User: The target is Glutaredoxin-C13 from Oryza sativa subsp. japonica.

Target sequence: MAEMVARLASERAVVVFTKSGCCMCTAVTTLLGELAVSAAVHELDREPLGKEMERELARRLYGSGGRGGPAVPAVFIGGSLVGSTSKVMAMHLKGELVPMLKNAGALWL

Starting binder sequence: DSEEDEIIIIVILALKHYDKHILRHRDDGDISEEEMERFLREFFRQAREHFGLDDEDARTLFRIAMKIIRAMMQ

Structure prediction before any mutation:
Amino acid sequence: MAEMVARLASERAVVVFTKSGCCMCTAVTTLLGELAVSAAVHELDREPLGKEMERELARRLYGSGGRGGPAVPAVFIGGSLVGSTSKVMAMHLKGELVPMLKNAGALWL
Amino acid sequence: DSEEDEIIIIVILALKHYDKHILRHRDDGDISEEEMERFLREFFRQAREHFGLDDEDARTLFRIAMKIIRAMMQ
Repeated sequence: MAEMVARLASERAVVVFTKSGCCMCTAVTTLLGELAVSAAVHELDREPLGKEMERELARRLYGSGGRGGPAVPAVFIGGSLVGSTSKVMAMHLKGELVPMLKNAGALWL
Repeated sequence: DSEEDEIIIIVILALKHYDKHILRHRDDGDISEEEMERFLREFFRQAREHFGLDDEDARTLFRIAMKIIRAMMQ
């Protein structure tokens, strides 16, 4: 499963895993759209192995022995997991998100 | 840098999408007070697990969000 998540996460400069009806996912994809980023969006509830991917994403976000938490949104930039909603928003407000997107080739001149 | 400020900004981003893509397929064009309240209830139901909010914190942020969004709609 980790190989499948890693492959999907590396297919574009920005990849977001989401679920239908997820308000936090909507906020993150809206932010990326306002920044003119063309992200690949994978809705786990429409993926054949969505439950397995969800478990792997939660493991990547929160660790194996932790309490866990919501697996989505999971945001990858340049193939690397950035985090979920709070991390992405904090980076944006600190002025760190746009440079990261440019370095990954997600933004045009 | 407050977590509360982050949550309010996230609400506004999610509301923009909801207003633009779900509600704007209607002929009336404006979100009603009832629709906004329904959206915010669902948002904060989900936010509880995303941010670890107890009932009191969620209700407080809900009231703050309602006040801010009403002011933005005027």

Expert: Every structure and binding change discussed here is a computational prediction, not an experimental observation.

User: Should Leu13Ile/Gln46Leu go into the affinity-maturation round?

Expert: No; it is predicted to undermine binding severely. In the parent sequence, Leu13 on helix 1 rests against the target's Ala27 and Leu31. Gln46 on helix 2 hydrogen-bonds to the backbone of target Gly21 and Cys23, which leucine's side chain cannot do. That may explain the loss, but the variant has no reliable placement to inspect.

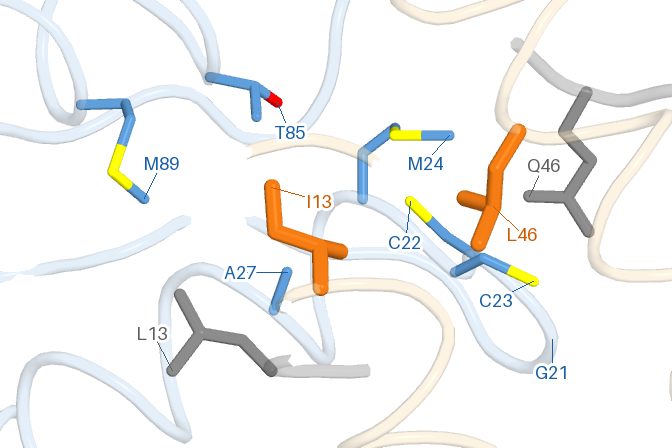
Leu13Ile/Gln46Leu overlaid on the parent's pose near target Gly21, Cys23 and Ala27, with old side chains gray, new ones orange and target residues blue. Only one of the repeated predictions is pictured each time, with dashes for its possible hydrogen bonds; the text goes by what most predictions agree on, which may be fewer bonds.

User: Would Glu42Asp/Gln46Asp help or hurt the interaction with the target?

Expert: Hurt, and badly, according to the prediction, which finds no dependable binding arrangement. The binder's Glu42 only grazes target Cys23, so Gln46 is the likelier cause. Aspartate is shorter and lacks glutamine's amide hydrogen-bond donor.

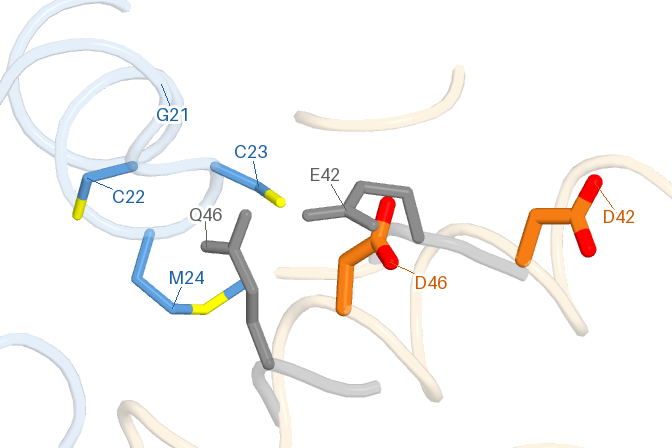
Glu42Asp/Gln46Asp beside target Gly21, Cys22, Cys23 and Met24.

User: Is binding to the target diminished in the Glu6Ile/Leu13Val variant?

Expert: Yes, predicted binding is diminished. On helix 1, Glu6 originally lies against target Met89, and Leu13 against Ala27 and Leu31. Both replacements branch close to the backbone, which suits a helix less well, but the docking is too uncertain to show what changes.

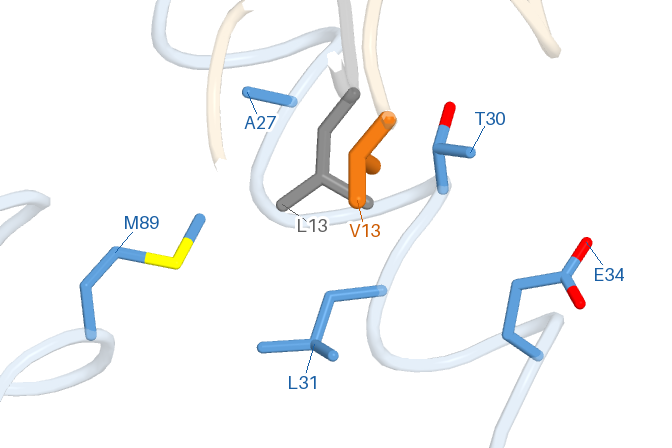
Leu13Val near target Ala27, Leu31 and Met89.

User: Tell me whether Ile9Tyr/Leu13Val affects how the binder binds the target.

Expert: It seems to: predicted binding weakens. Tyr9 keeps isoleucine's contacts with target Met89 and Leu93, reaches Leu31 and hydrogen-bonds to His92. Val13 retains Ala27 and Leu31 and adds Thr30. Although the binder's Ile10 loses target Thr85, new hydrogen bonds form elsewhere, so the contacts do not explain the decline.

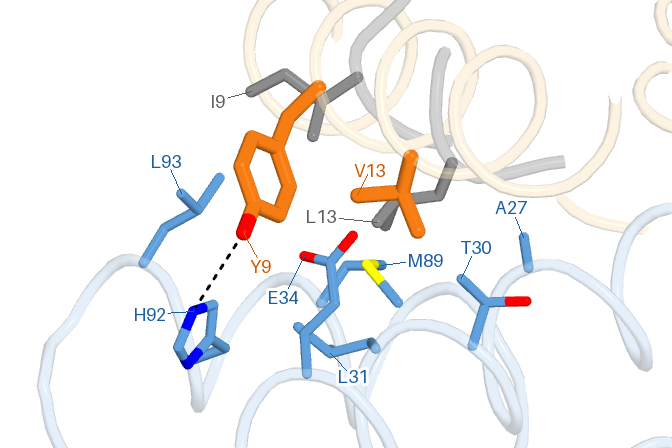
Ile9Tyr/Leu13Val among target Ala27, Leu31, Met89, His92 and Leu93.

User: How would binding to the target shift if the binder took on Ala14Val/Gln46Tyr?

Expert: It would likely weaken sharply, and no credible complex is predicted. The binder's Ala14 sits against target Ala27, where valine may be too bulky. A tyrosine ring at 46 is also unlikely to reproduce glutamine's bonds to the target backbone. Either edit could be responsible.

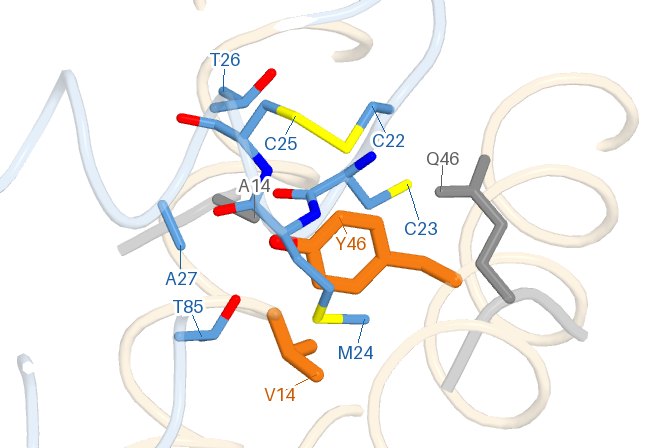
Ala14Val/Gln46Tyr overlaid on the parent's pose near target Cys22, Cys23 and Ala27.

User: Should Glu6Lys/His50Ile go into the affinity-maturation round?

Expert: No; it appears to undermine predicted binding heavily, leaving the binder's position unresolved. Lys6 reverses the charge of a residue touching target Met89. Ile50 removes a flat, polar ring that lies against target Met24 and Pro70, and a branched aliphatic group may fit poorly there.

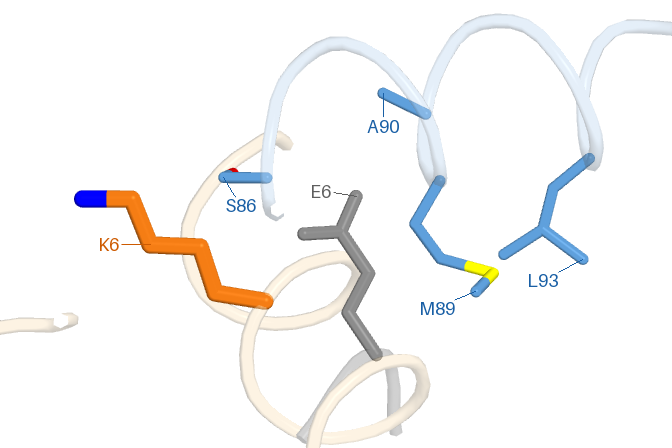
Glu6Lys overlaid on the parent's pose near target Ser86, Met89, Ala90 and Leu93.

User: Would Gln46Leu/Ala47Val help or hurt the interaction with the target?

Expert: Hurt; the predicted loss is large, with no trustworthy docking. Leucine again removes the amide that bonds to target Gly21 and Cys23, while valine adds bulk where Ala47 just brushes target Met24. Gln46Leu has now fared badly with different partners, which casts suspicion on it.

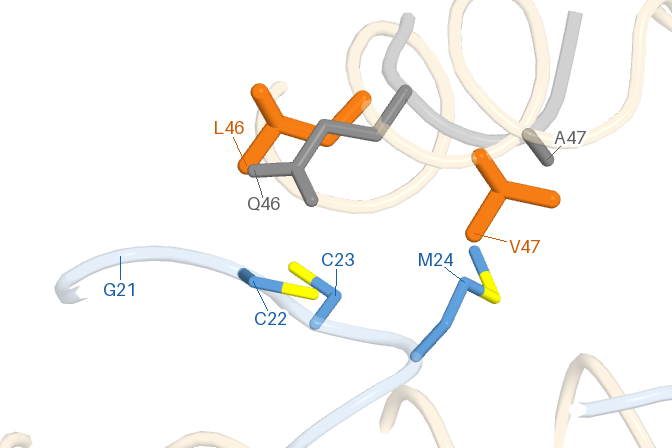
Gln46Leu/Ala47Val overlaid on the parent's pose near target Gly21, Cys23 and Met24.

User: Is binding to the target diminished in the Lys16Leu/Asp19Lys variant?

Expert: No; it is predicted to be enhanced, and this variant becomes the parent sequence. Lys16 gives up its salt bridge to target Glu34, but Lys19, a helical turn along, takes it over where aspartate made no lasting contact. Leu16 now packs against target Ala27, Thr30 and Leu31. The pair plausibly works by covering a nonpolar patch while keeping the charge pairing.

The binder also shifts: its Leu13 now meets target Thr85 and Met89 along with Ala27, its Ile12 gains Met89, and its Glu6 and Ile10 leave Met89.

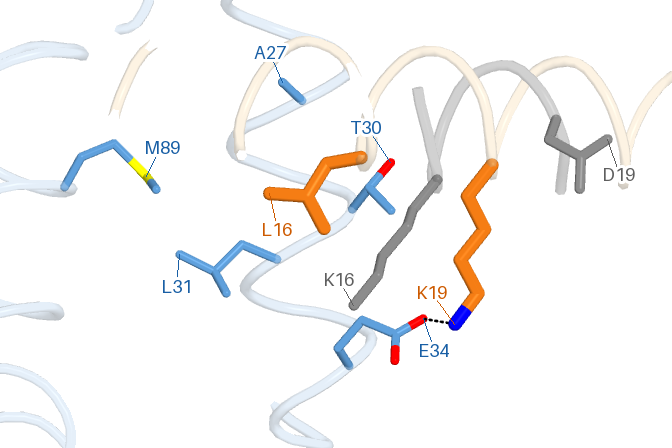
Lys16Leu/Asp19Lys near target Ala27, Thr30, Leu31 and Glu34, with the old binder overlaid on the new pose.

User: Tell me whether Leu13Met/Leu16Glu affects how the binder binds the target.

Expert: It seems to: predicted binding weakens greatly, so the parent sequence stays. Glu16 holds none of leucine's contacts, probably because a negative charge suits neither the nonpolar patch nor the nearby target Glu34. The binder shifts again, and Met13 lies on target Thr30 and Leu31 instead of Ala27, Thr85 and Met89.

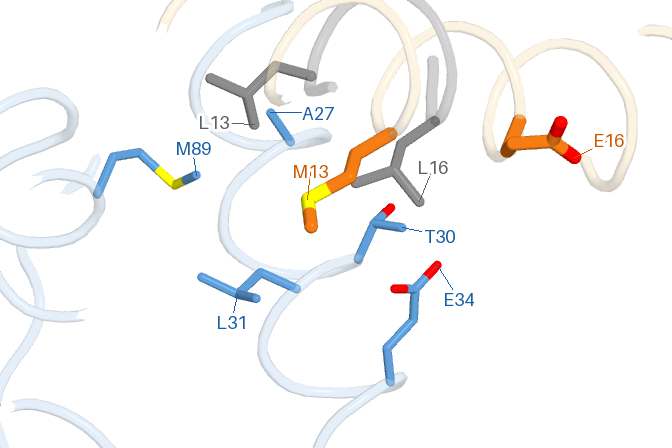
Leu13Met/Leu16Glu near target Ala27, Thr30, Leu31 and Glu34, with the old binder overlaid on the new pose.

User: How would binding to the target shift if the binder took on Leu13Ala/Gln46Asn?

Expert: It would likely weaken drastically, with no well-defined complex predicted. Alanine trims the side chain that touches target Ala27, Thr85 and Met89. Asparagine keeps the amide at 46 but is one carbon shorter, so it may fall short of the Gly21 and Cys23 backbone.

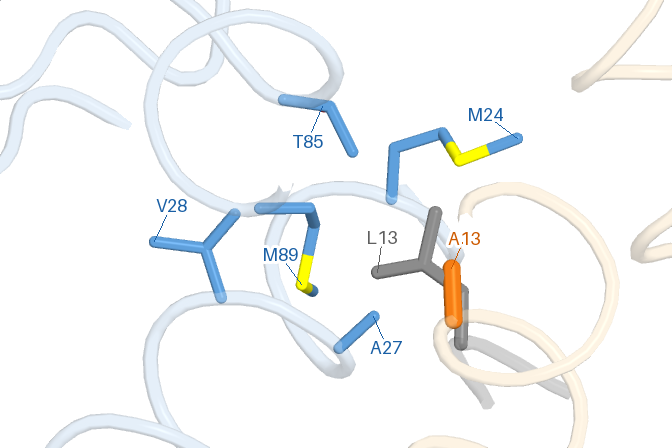
Leu13Ala near target Ala27, Thr85 and Met89.

User: Should Ala47Val/His50Phe go into the affinity-maturation round?

Expert: No; a steep drop in binding is predicted, and the placement is unreliable. Phenylalanine keeps a ring where His50 meets target Met24 and Pro70, but it is larger and has no polar nitrogens. Val47 could also crowd Met24, and the two effects cannot be separated.

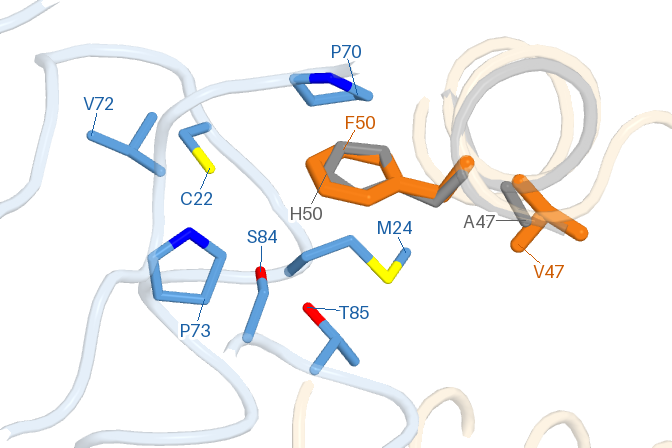
Ala47Val/His50Phe near target Met24, Pro70 and Thr85.

User: Would Leu13Ser/Lys20Gly help or hurt the interaction with the target?

Expert: Help, by the prediction, and this becomes the new parent sequence. Both side chains shrink: Ser13 only skims target Ala27, Thr85 and Met89, and Gly20 largely gives up lysine's packing on Thr26. The binder's Ile12 loses target Met89, but its Leu16 gains that contact and its Lys19 gains Thr30.

Less bulk may let helix 1 settle better, though neither edit can take the credit alone. Since a small residue is tolerated at 13, the earlier Leu13Ala/Gln46Asn loss more likely comes from Asn46.

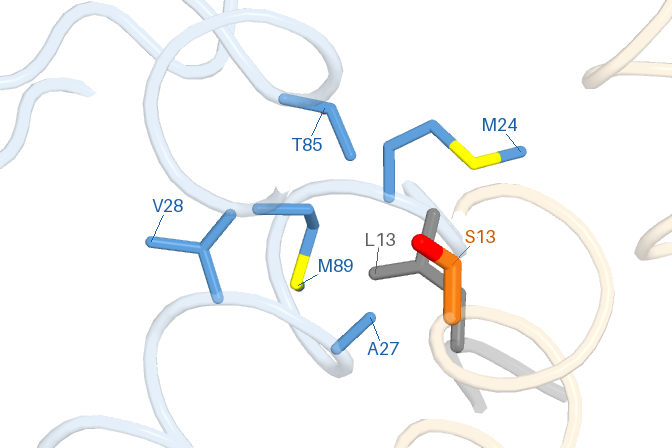
Leu13Ser near target Ala27, Thr85 and Met89.

User: Is binding to the target diminished in the Ile22Leu/Glu49Asp variant?

Expert: No, predicted binding is undiminished, but it is about level, so neither edit is kept. Binder position 22 makes no lasting target contact with either residue. Asp49 keeps the charge and rests on target Pro70, as glutamate does.

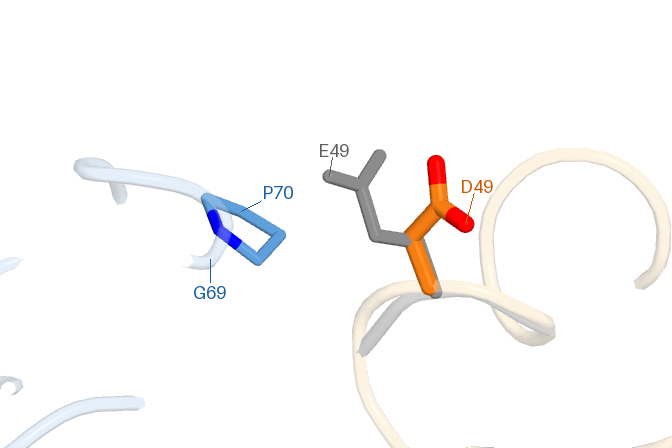
Glu49Asp beside target Gly69 and Pro70.

User: Tell me whether Gln46Ile/His50Tyr affects how the binder binds the target.

Expert: It seems to: predicted binding weakens markedly, and no convincing arrangement emerges. Isoleucine cannot replace glutamine's hydrogen bonds to target Gly21 and Cys23, and tyrosine may be too large for histidine's place against Met24 and Pro70. Helix 2 may lose both footholds at once.

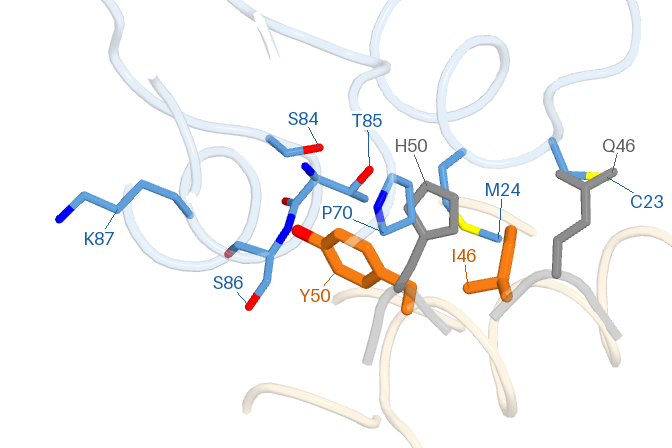
Gln46Ile/His50Tyr overlaid on the parent's pose near target Cys23, Met24 and Pro70.

User: How would binding to the target shift if the binder took on Ile12Leu/His17Phe?

Expert: It would probably strengthen, and the parent sequence takes on both edits. Ile12 only brushes target Leu93, whereas Leu12 packs against both Met89 and Leu93, perhaps because its branch sits farther from the backbone. Phe17 keeps histidine's contacts with target Cys23 and Thr26 but offers a more hydrophobic ring. Either change or both may contribute.

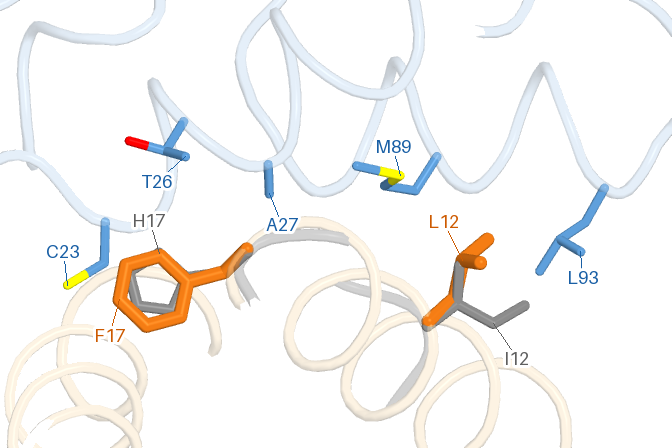
Ile12Leu/His17Phe near target Cys23, Thr26, Met89 and Leu93.

User: Should Glu49Asp/Thr60Glu go into the affinity-maturation round?

Expert: Optional; predicted binding seems essentially unaffected, and the parent sequence is left as it is. The shorter Asp49 loosens its contact with target Pro70 at little apparent cost. Position 60, on the binder's helix 3, has no sustained target contact as threonine or glutamate.

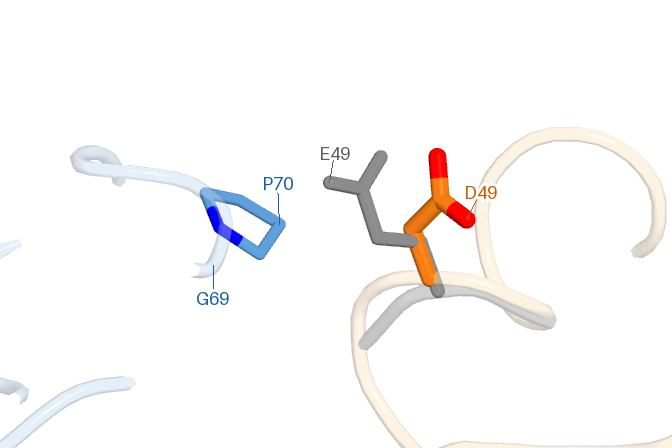
Glu49Asp next to target Gly69 and Pro70.

User: Which design comes out best overall?

Expert: The one combining Lys16Leu/Asp19Lys, Leu13Ser/Lys20Gly and Ile12Leu/His17Phe, all on helix 1. It is predicted to bind far better than the starting design, with a confidently modelled interface.

Final binder sequence: DSEEDEIIIIVLSALLFYKGHILRHRDDGDISEEEMERFLREFFRQAREHFGLDDEDARTLFRIAMKIIRAMMQ

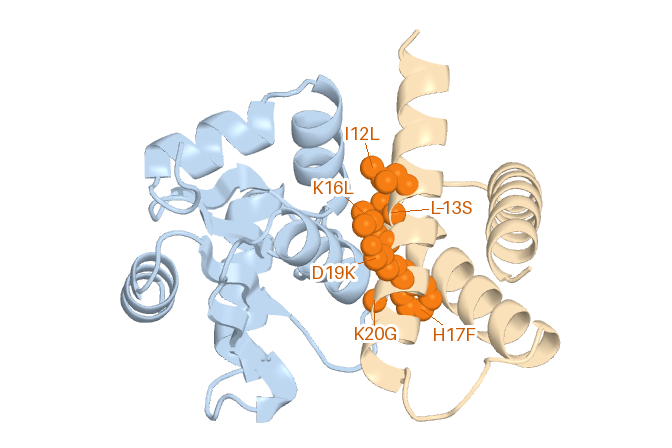
The whole final complex, with the target pale blue, the binder pale orange and the side chains that differ from the start as orange spheres.

User: What does this target want from a binder?

Expert: The predictions favor a hydrophobic face on helix 1. Binder Ile8, Ile9 and Leu12 cover the target patch formed by Met89, Ala90 and Leu93. Leu16 spans target Ala27, Thr30, Leu31 and Met89, and Phe17 rests on Cys23 and Thr26. At the edge, a positive side chain at 19 pairs with target Glu34, while small residues at 13 and 20 are favored as a pair.

On helix 2, they favor keeping Gln46 for its hydrogen bonds to the target's Gly21 and Cys23 backbone, and His50 against Met24 and Pro70. The untested Phe43 and Phe51 add nonpolar packing around target Met24. Binder positions 22, 49 and 60 tolerate the substitutions tried.

They disfavor every variant that replaces Gln46 or His50, along with those carrying glutamate at 16 or valine at 13 or 47. Because all edits come in pairs, these preferences are firmest where they recur with different partners, above all at Gln46 and His50.